The target is 2-amino-4-hydroxy-6-hydroxymethyldihydropteridine pyrophosphokinase from Xanthomonadales.

Target sequence (residues unprefixed): MKTDTTTSLSEMSPRVLLMLGSNVDAEQQLDAAMRLLDGQFGVIQRSGRHWTPAAGSTDAPAYLNQAVVIRSKLDRVRLRERLRAVESQLGRRRPSPEPGLCPIDIDAVGRWLPEFEVWDTKSYTAQYAQLPLRDIAPEGI

Starting antibody Fv (heavy chain H:, light chain L:, each numbered sequentially): VH: EVQLLESGPGLVKPSQTLSLTCTVSGGSVISSFYLWSWIRQHPGKGLEWIGYILLPEVTNYNPSLKSRVAMSVDTSKNQFSLTLSSVTAADTAVYYCARLSIFRGYFGIWGQGTLVTVSS VL: DIQMTQSPSSLSASVGDRVTIACRASQSILQWVNWYQQKPGKAPKLLIYAASKLQSGVPSRFSGSGSGTDFTLTISSVRPEDFATYFCQQALPYPLTFGQGTKVDIK

Here is the predicted structure of the unmutated complex.
């Protein structure tokens, strides 16, 4: 279900942009991730879901990607710890037991303070981020 | 209102390096919603995207020019810049700086353009 | 790279005419095409984005349509200020690419 973007994100409590991806049971994994993130932080806005080919590997399954805005006051380091715990809860292991397979990947891309600050430029500018970002584009940019 | 303005030499000799600077006014080059971009237009031809830069230091260049192109940002002057090395007459063009929306993929704001002629 | 091909390369029109410009992508770009107007000595100006969405401040006589590989810009009733060159641009994979342009001249 697509979130409404008519309210300015700069006018709300602290918010973080996340990029989610999965290439194993992807719809179920993203659904489960969404429930955990909503319970722990509150999901304010979400994009649609978009398939992309796996980068750098012709054998890996395609990824299903989704952008999500959560409410969070945590700094980058603490938020990463919490997101890694969510990933582990959903079956992510490091190192991966099967190369090319990713049950869930959750990247913290940036935060509004109140201006948008990018934390992870690689995720932000990646091809797989283009369509999710367009679904949640702020009004007038 | 945000405005972009190109500056640099209008004449460059073959084999030299073309250097251009775009000054941003009415807004900040630091903005994370935008990719600061260069586009050129050859005489009587269409437009060619050269590349973009995003702070802190992400660049993406057209593969056709990648070996000769570099871009940078000077946040203290609110400027971003392009260099193109080893120029030939084929690099004669009007050069535009432009602001690319990362969320929408369009160039919403353009500089006025500056003609660079490569000639002996 | 995605090649964008416009047709026609030029056309003549009288004030009040309906003008249609086509743009074809060499592979699917979904709806991710933008249209620009350029007058002599000026930078391009965004008219249409995402195939059919009108940029703020652009007159409603401009419209866009299409998806996949085939796109159209239409001026429903050309006005004197519309004589210019028009470019399409694909906005999905890098490198971003433009059509070669369509010049619309007064008849």
């Amino acid at each position: 279900m697509k979130t409404d973007t008519t309210t300015s994100l700069s006018e709300m409590s602290p918010r973080v942009l996340l990029m989610l991806g999965s290439n194993v049971d992807a719809e179920q994994q993203l659904d489960a991730a969404m429930r955990l993130l909503d319970g722990q932080f509150g999901v304010i806005q979400r994009s649609g879901r978009h398939w992309t080919p796996a980068a750098g590997s012709t054998d890996a399954p395609a990824y299903l990607n989704q952008a999500v805005v959560i409410r969070s006051k945590l700094d980058r380091v603490r938020l990463r710890e919490r997101l890694r715990a969510v990933e582990s809860q959903l079956g992510r292991r490091r190192p991966s037991p099967e190369p090319g397979l990713c049950p869930i990947d959750i990247d913290a891309v940036g935060r509004w303070l109140p201006e948008f600050e990018v934390w992870d430029t690689k995720s932000y500018t990646a091809q797989y981020a283009q369509l999710p970002l367009r679904d949640i584009a702020p009004e007038g940019i | 209102e945000v405005q972009l303005l190109e500056s640099g030499p209008g004449l460059v000799k073959p084999s030299q390096t073309l250097s251009l600077t775009c000054t941003v006014s009415g807004g900040s080059v630091i903005s994370s919603f935008y990719l600061w971009s260069w586009i050129r237009q050859h005489p009587g031809k269409g437009l060619e995207w050269i590349g973009y830069i995003l702070l802190p230091e992400v660049t993406n260049y057209n593969p056709s020019l990648k070996s000769r192109v570099a871009m940078s940002v000077d946040t203290s002057k609110n400027q971003f810049s392009l260099t193109l090395s080893s120029v030939t007459a084929a690099d004669t063009a009007v050069y535009y700086c432009a602001r690319l929306s990362i969320f929408r993929g369009y160039f919403g704001i353009w500089g006025q353009g500056t003609l660079v002629t490569v000639s002996s | 790279d995605i090649q964008m091909t416009q047709s026609p390369s030029s056309l003549s029109a009288s004030v009040g005419d309906r003008v249609t410009i086509a743009c074809r992508a060499s592979q699917s770009i979904l709806q991710w095409v933008n249209w620009y107007q350029q007058k002599p000595g000026k930078a391009p100006k965004l008219l249409i984005y995402a195939a059919s969405k009108l940029q703020s401040g652009v007159p409603s006589r401009f419209s866009g349509s299409g998806s996949g590989t085939d796109f159209t810009l239409t001026i429903s009733s050309v006005r004197p200020e519309d004589f210019a060159t028009y470019f399409c641009q694909q906005a999905l994979p890098y490198p971003l690419t433009f059509g070669q342009g369509t010049k619309v001249d007064i008849k």

All structures and binding effects described here were computed, and none were measured.

Round 1 tried H:Val58→Thr + H:Arg104→Glu + L:Trp32→Tyr, and predicted binding was reduced. H:Arg104 had packed against Ala137 and Ile141 and hydrogen-bonded to the Pro138 backbone. Glutamate instead put a negative charge near Glu139, a plausible source of repulsion. H:Thr58 traded packing on Thr121 for a hydrogen bond, while L:Tyr32 still lay against Leu131 and Arg134.

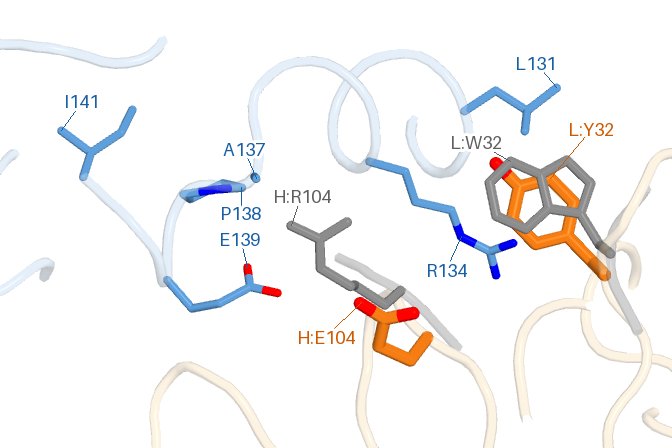
H:Arg104→Glu and L:Trp32→Tyr near Leu131, Arg134 and Glu139, with old side chains gray, new ones orange and target residues blue. Dashes in these pictures mark polar contacts in a single prediction; only those that persist from model to model count as bonds in the text.

In round 2, H:Tyr52→Lys + H:Arg104→Ser + H:Tyr106→Phe was predicted to destabilize the complex. Serine hydrogen-bonded to the Ile141 backbone and H:Phe106 met Gly140, apparently too little to replace the arginine's contacts. H:52 only grazed Thr125 either way. The starting design remained the incumbent.

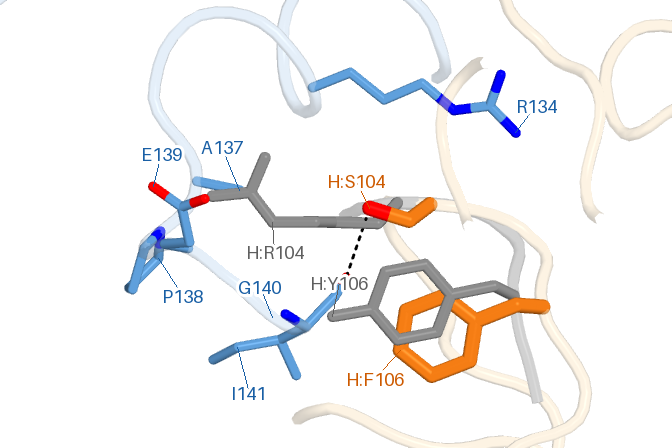
H:Arg104→Ser and H:Tyr106→Phe beside Pro138, Gly140 and Ile141.

Round 3 made one mutation, H:Tyr34→Leu, which was predicted to be damaging. The tyrosine in CDR-H1 had rested on Ile141, whereas leucine found no lasting contact. The longer aromatic side chain probably reached this hydrophobic residue more easily.

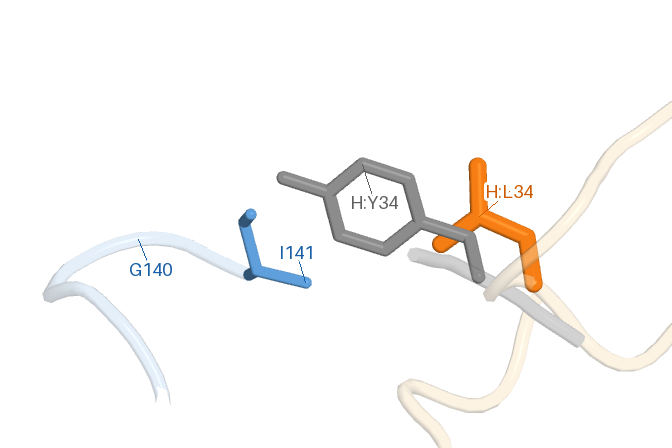
H:Tyr34→Leu near Gly140 and Ile141.

Round 4 introduced H:Ser32→Gly, and predicted binding was improved. Serine had packed on Phe116 and Val118. Glycine gave that up, formed a backbone-to-backbone hydrogen bond with Phe116 and kept the bond to Tyr124, while H:Ser31 and H:Phe33 picked up Glu115. Removing the side chain may have let CDR-H1 settle closer to the target strand. This design became the incumbent.

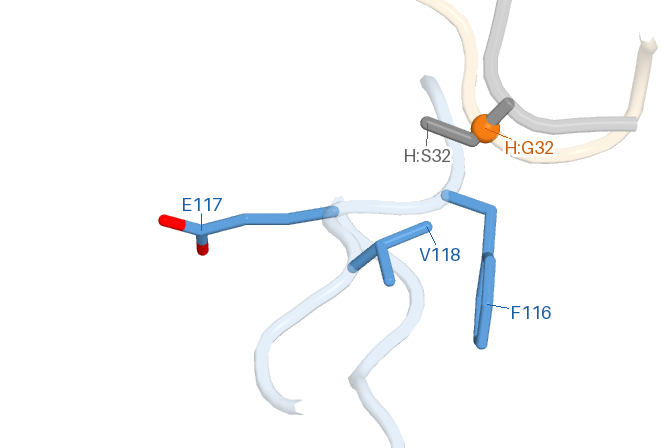
H:Ser32→Gly alongside Phe116, Glu117 and Val118.

In round 5, H:Leu54→Phe + L:Leu92→Tyr left predicted binding essentially unchanged. H:Phe54 covered Thr121 and Thr125 as well as Tyr124, and L:Tyr92 exchanged a backbone hydrogen bond to Gln130 for packing on Gln130 and Leu131. CDR-H1 lost its bonds to Glu115 and Phe116, perhaps cancelling those gains. The incumbent stayed.

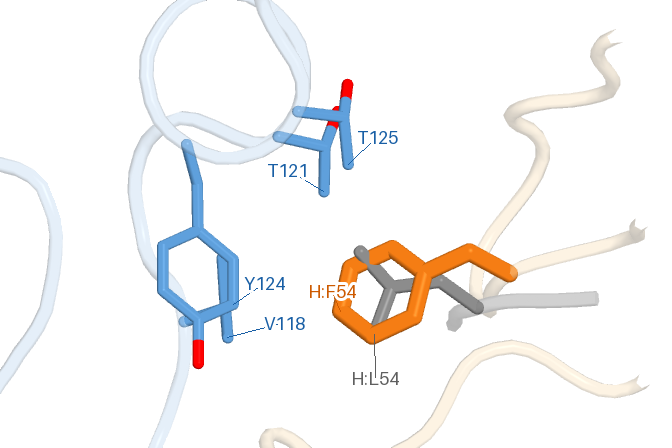
H:Leu54→Phe beside Thr121, Tyr124 and Thr125.

Round 6 combined H:Phe33→Tyr + L:Ala91→Ser + L:Leu92→Tyr and was predicted to be advantageous. With its added hydroxyl, H:Tyr33 hydrogen-bonded to Trp112 while the ring stayed on Phe116 and Ile141. L:Ser91 preserved a backbone bond to Arg134, and L:Tyr92 again covered Gln130 and Leu131. The H:Gly32 bond to Phe116 disappeared. No single mutation could claim the gain, and all three were carried forward.

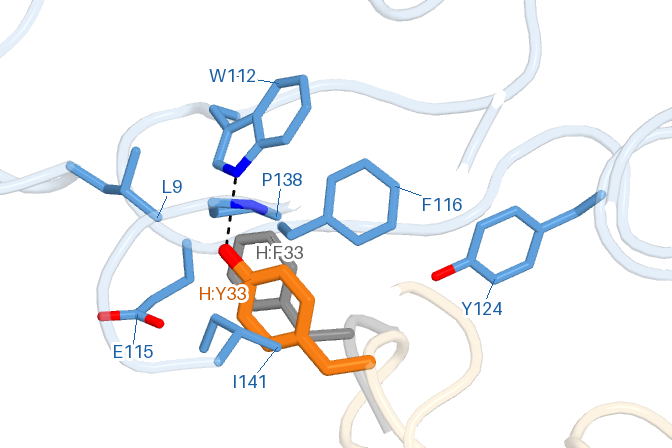
H:Phe33→Tyr among Trp112, Phe116 and Ile141.

Round 7, H:Leu54→Ile + H:Ser101→Phe, was predicted to stabilize the complex. Serine in CDR-H3 had scarcely reached Ile141, but phenylalanine packed on both it and Pro138, nonpolar surfaces well suited to a ring. Isoleucine kept leucine's contacts with Thr121 and Tyr124, while nearby H:Pro56 gained packing on Val118 and a backbone bond to Thr121. Either change could have helped, and both joined the incumbent.

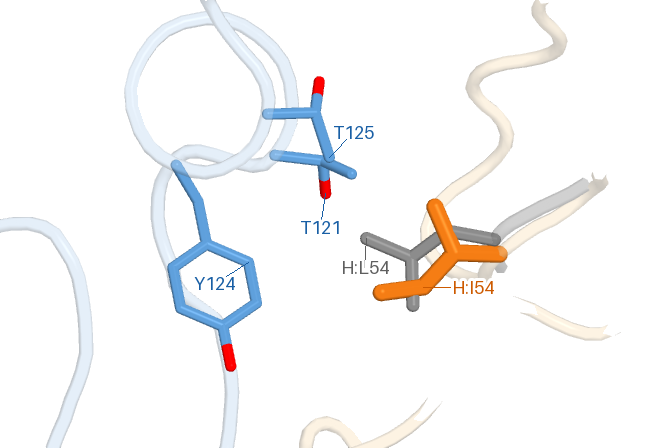
H:Leu54→Ile next to Thr121, Tyr124 and Thr125.

With H:Tyr52→Ala + L:Tyr94→Lys in round 8, predicted binding was sharply reduced. L:Tyr94 had packed on Gln127, and lysine hydrogen-bonded to the Thr125 backbone instead. Alanine lost the faint touch of H:Tyr52 on Thr125. Such modest contact changes did not explain so large a drop.

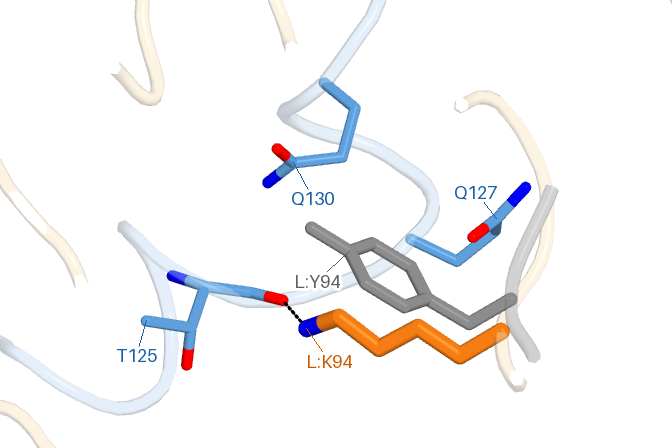
L:Tyr94→Lys near Thr125, Gln127 and Gln130.

Round 9 tried H:Tyr34→Leu + H:Tyr52→Thr + L:Tyr94→Gly, which was predicted to be severely damaging. The three tyrosines had lain at Ile141, Thr125 and Gln127 respectively, the first two only lightly. The variant could not be placed reliably on the target, so its contacts offered no explanation.

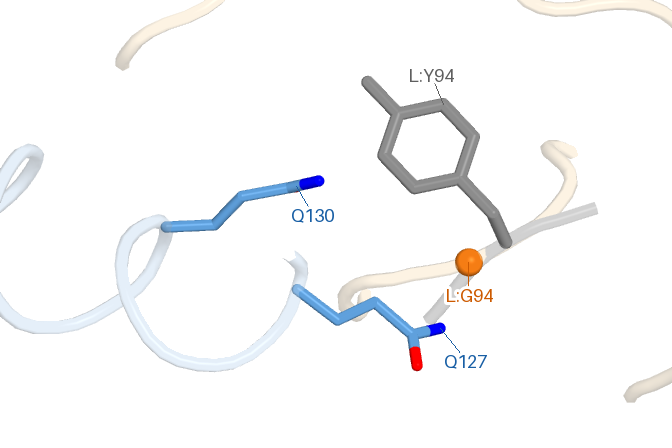
L:Tyr94→Gly with Gln127 and Gln130.

In round 10, H:Gly32→Phe + H:Tyr33→Gln + H:Ile102→Val was predicted to destabilize the complex greatly. H:Phe32 reached Glu117 and Val118, but glutamine lost the Trp112 bond and the ring's packing. H:Ile102 had spanned Tyr124, Thr125, Gln130 and Leu133, whereas valine, one carbon smaller, held only Tyr124. Both losses probably left hydrophobic surface poorly covered.

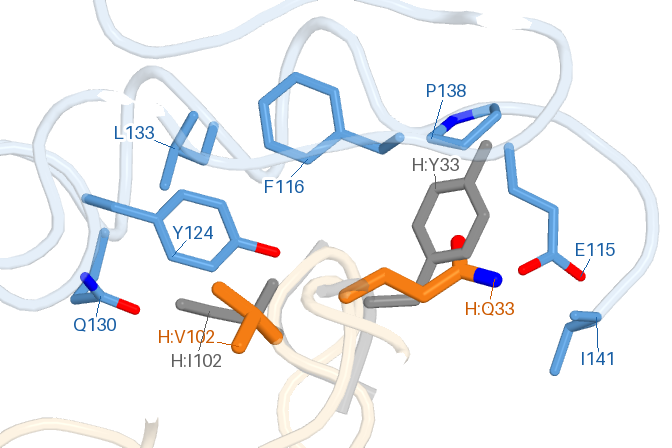
H:Ile102→Val and H:Tyr33→Gln around Phe116, Tyr124, Leu133 and Ile141.

Round 11 brought H:Tyr34→Leu + H:Val58→Gln + H:Phe103→Trp, and predicted binding was greatly reduced. Tryptophan kept phenylalanine's contacts with Tyr124, Leu133, Ile136, Ala137 and Pro138 and extended to Leu17, Trp112 and Phe116. However, H:58 let go of Lys122 and H:Pro56 of Val118 and Thr121. The bigger ring may have shifted the fit, although H:Leu34, still only skimming Ile141, had already been unfavorable alone.

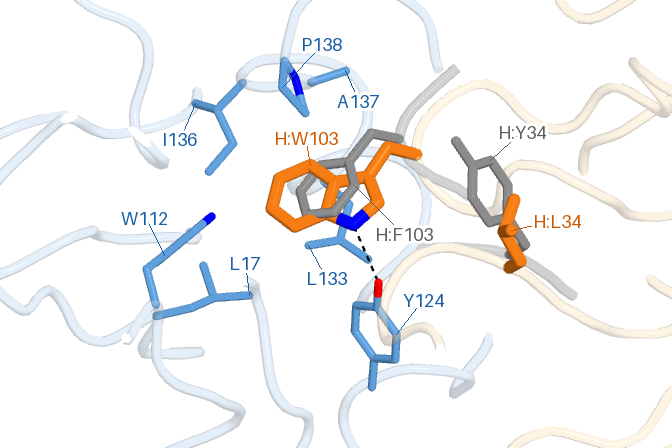
H:Phe103→Trp and H:Tyr34→Leu with Leu17, Trp112, Tyr124 and Leu133.

H:Tyr33→Lys + H:Phe101→Met, in round 12, was predicted to be highly damaging. Lysine formed a salt bridge with Glu115 but abandoned Trp112, Phe116, Pro138 and Ile141. Methionine retained Ile141 and lost Pro138. A charge pair seemed a poor exchange for two well-packed rings.

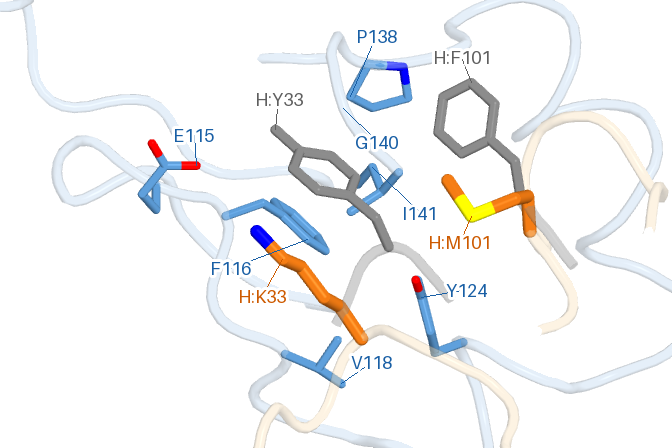
H:Tyr33→Lys and H:Phe101→Met near Glu115, Phe116, Pro138 and Ile141.

For round 13, H:Tyr33→Arg + H:Ile102→Val + L:Tyr92→Phe, predicted binding was again much reduced. Arginine paired with Glu115 and stayed on Phe116, but missed Trp112, Pro138 and Ile141. Valine once more held only Tyr124. L:Phe92 kept its predecessor's packing and added Gln127, making the heavy-chain mutations the likelier cause.

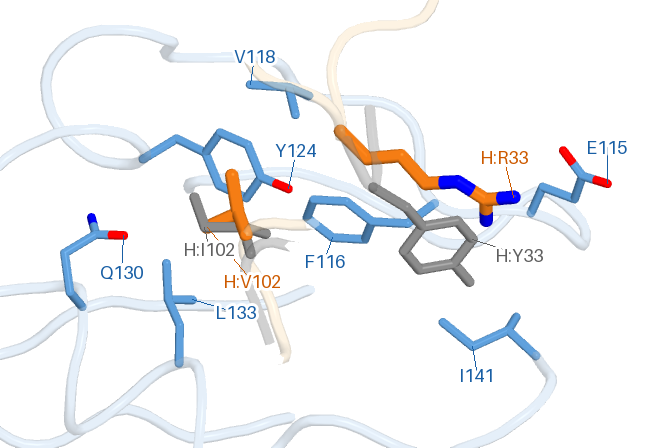
H:Tyr33→Arg and H:Ile102→Val with Glu115, Phe116, Tyr124 and Leu133.

Round 14 paired H:Pro56→Gln + H:Phe101→Trp and was predicted to destabilize the complex markedly. Glutamine kept neither of proline's contacts with Val118 and Thr121, and tryptophan held Pro138 without Ile141. Proline's rigidity may have shaped CDR-H2, and the larger ring may have fitted its patch less well.

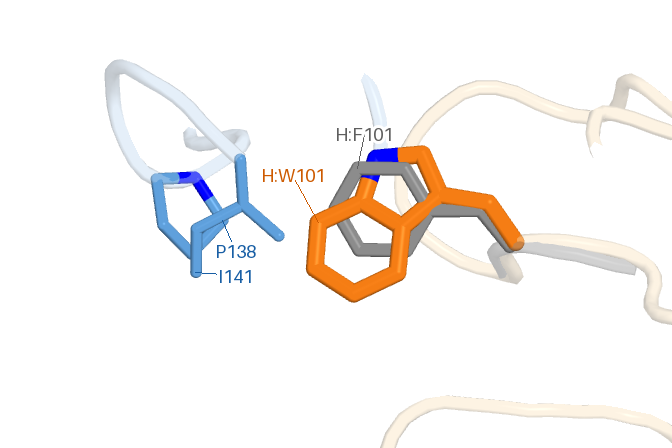
H:Phe101→Trp beside Pro138 and Ile141.

In round 15, H:Leu35→Val + H:Arg104→Lys was predicted to be damaging. The incumbent's arginine formed a salt bridge with Glu139, whereas lysine merely brushed Arg134 and Ile136. H:35 remained marginal at Thr125, and H:Tyr33 and H:Phe101 slipped off Ile141. Positive charge alone appeared insufficient, perhaps because arginine reaches farther and offers more hydrogen-bond donors.

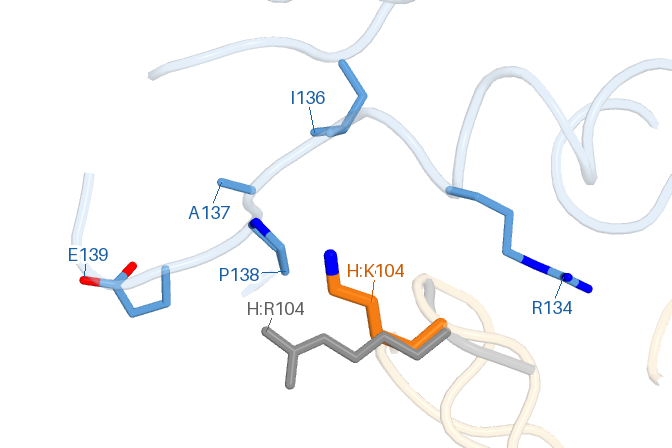
H:Arg104→Lys near Arg134, Ile136 and Glu139.

Round 16 tested H:Tyr33→Phe + H:Arg104→Thr, and predicted binding was strongly reduced. Without the hydroxyl, H:33 lost its Trp112 bond and packed only on Phe116. Short, neutral threonine gave up the Glu139 salt bridge, so two polar anchors vanished together.

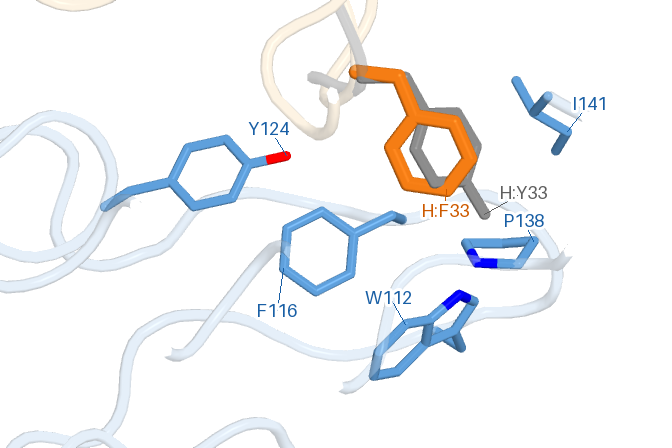
H:Tyr33→Phe among Trp112, Phe116, Pro138 and Ile141.

Round 17 restored two starting residues, H:Gly32→Ser + H:Tyr33→Phe, and was predicted to be very damaging. Serine packed on Phe116 and bonded to its backbone, but phenylalanine again lost Trp112, Pro138 and Ile141. CDR-H2 also lost contacts with Val118, Thr121 and Tyr124. The tyrosine hydroxyl may have held the ring in place, though it was never changed alone.

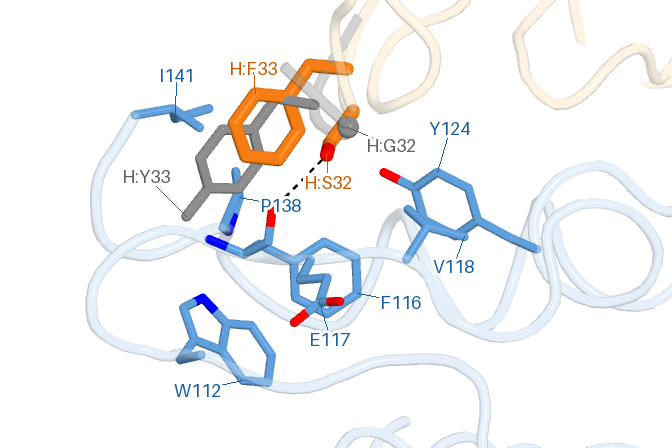
H:Tyr33→Phe and H:Gly32→Ser with Trp112, Phe116, Val118 and Ile141.

The best design overall came from round 7 and carried H:Ser32→Gly + H:Phe33→Tyr + H:Leu54→Ile + H:Ser101→Phe + L:Ala91→Ser + L:Leu92→Tyr. Its predicted binding was greatly improved over the start, with a confidently modelled interface.

Final sequence: VH: EVQLLESGPGLVKPSQTLSLTCTVSGGSVISGYYLWSWIRQHPGKGLEWIGYIILPEVTNYNPSLKSRVAMSVDTSKNQFSLTLSSVTAADTAVYYCARLFIFRGYFGIWGQGTLVTVSS VL: DIQMTQSPSSLSASVGDRVTIACRASQSILQWVNWYQQKPGKAPKLLIYAASKLQSGVPSRFSGSGSGTDFTLTISSVRPEDFATYFCQQSYPYPLTFGQGTKVDIK

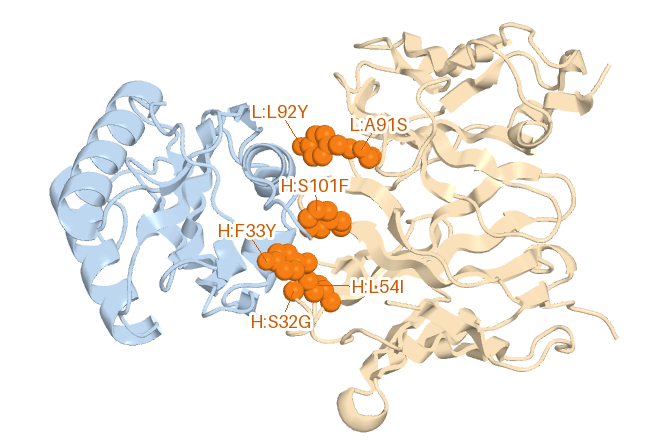
The final complex, with the target pale blue, the binder pale orange and side chains that differ from the start as orange spheres.

For this target, the predictions favored a closely fitted hydrophobic core in CDR-H3: H:Phe101 on Pro138 and Ile141, H:Ile102 across Tyr124 and Leu133, and H:Phe103 between Tyr124 and the stretch from Leu133 to Pro138. Beside it, they favored arginine at H:104 for Glu139, glycine at H:32, and tyrosine at H:33, which could both pack and hydrogen-bond to Trp112. Nonpolar H:Ile54, H:Pro56 and H:Val58 covered the surface around Thr121. In the light chain, aromatic L:Trp32, L:Tyr92 and L:Tyr94 lay along Gln127 to Arg134, with L:Ser91 bonding to Arg134.

The predictions disfavored replacing H:Tyr33 or H:Arg104, even with close relatives, shrinking H:Ile102, enlarging H:101 or H:103 to tryptophan, and removing the tyrosines at H:34, H:52 and L:94. Only the H:32 and H:34 preferences were isolated by single mutations, so the rest remain inferences from combined changes.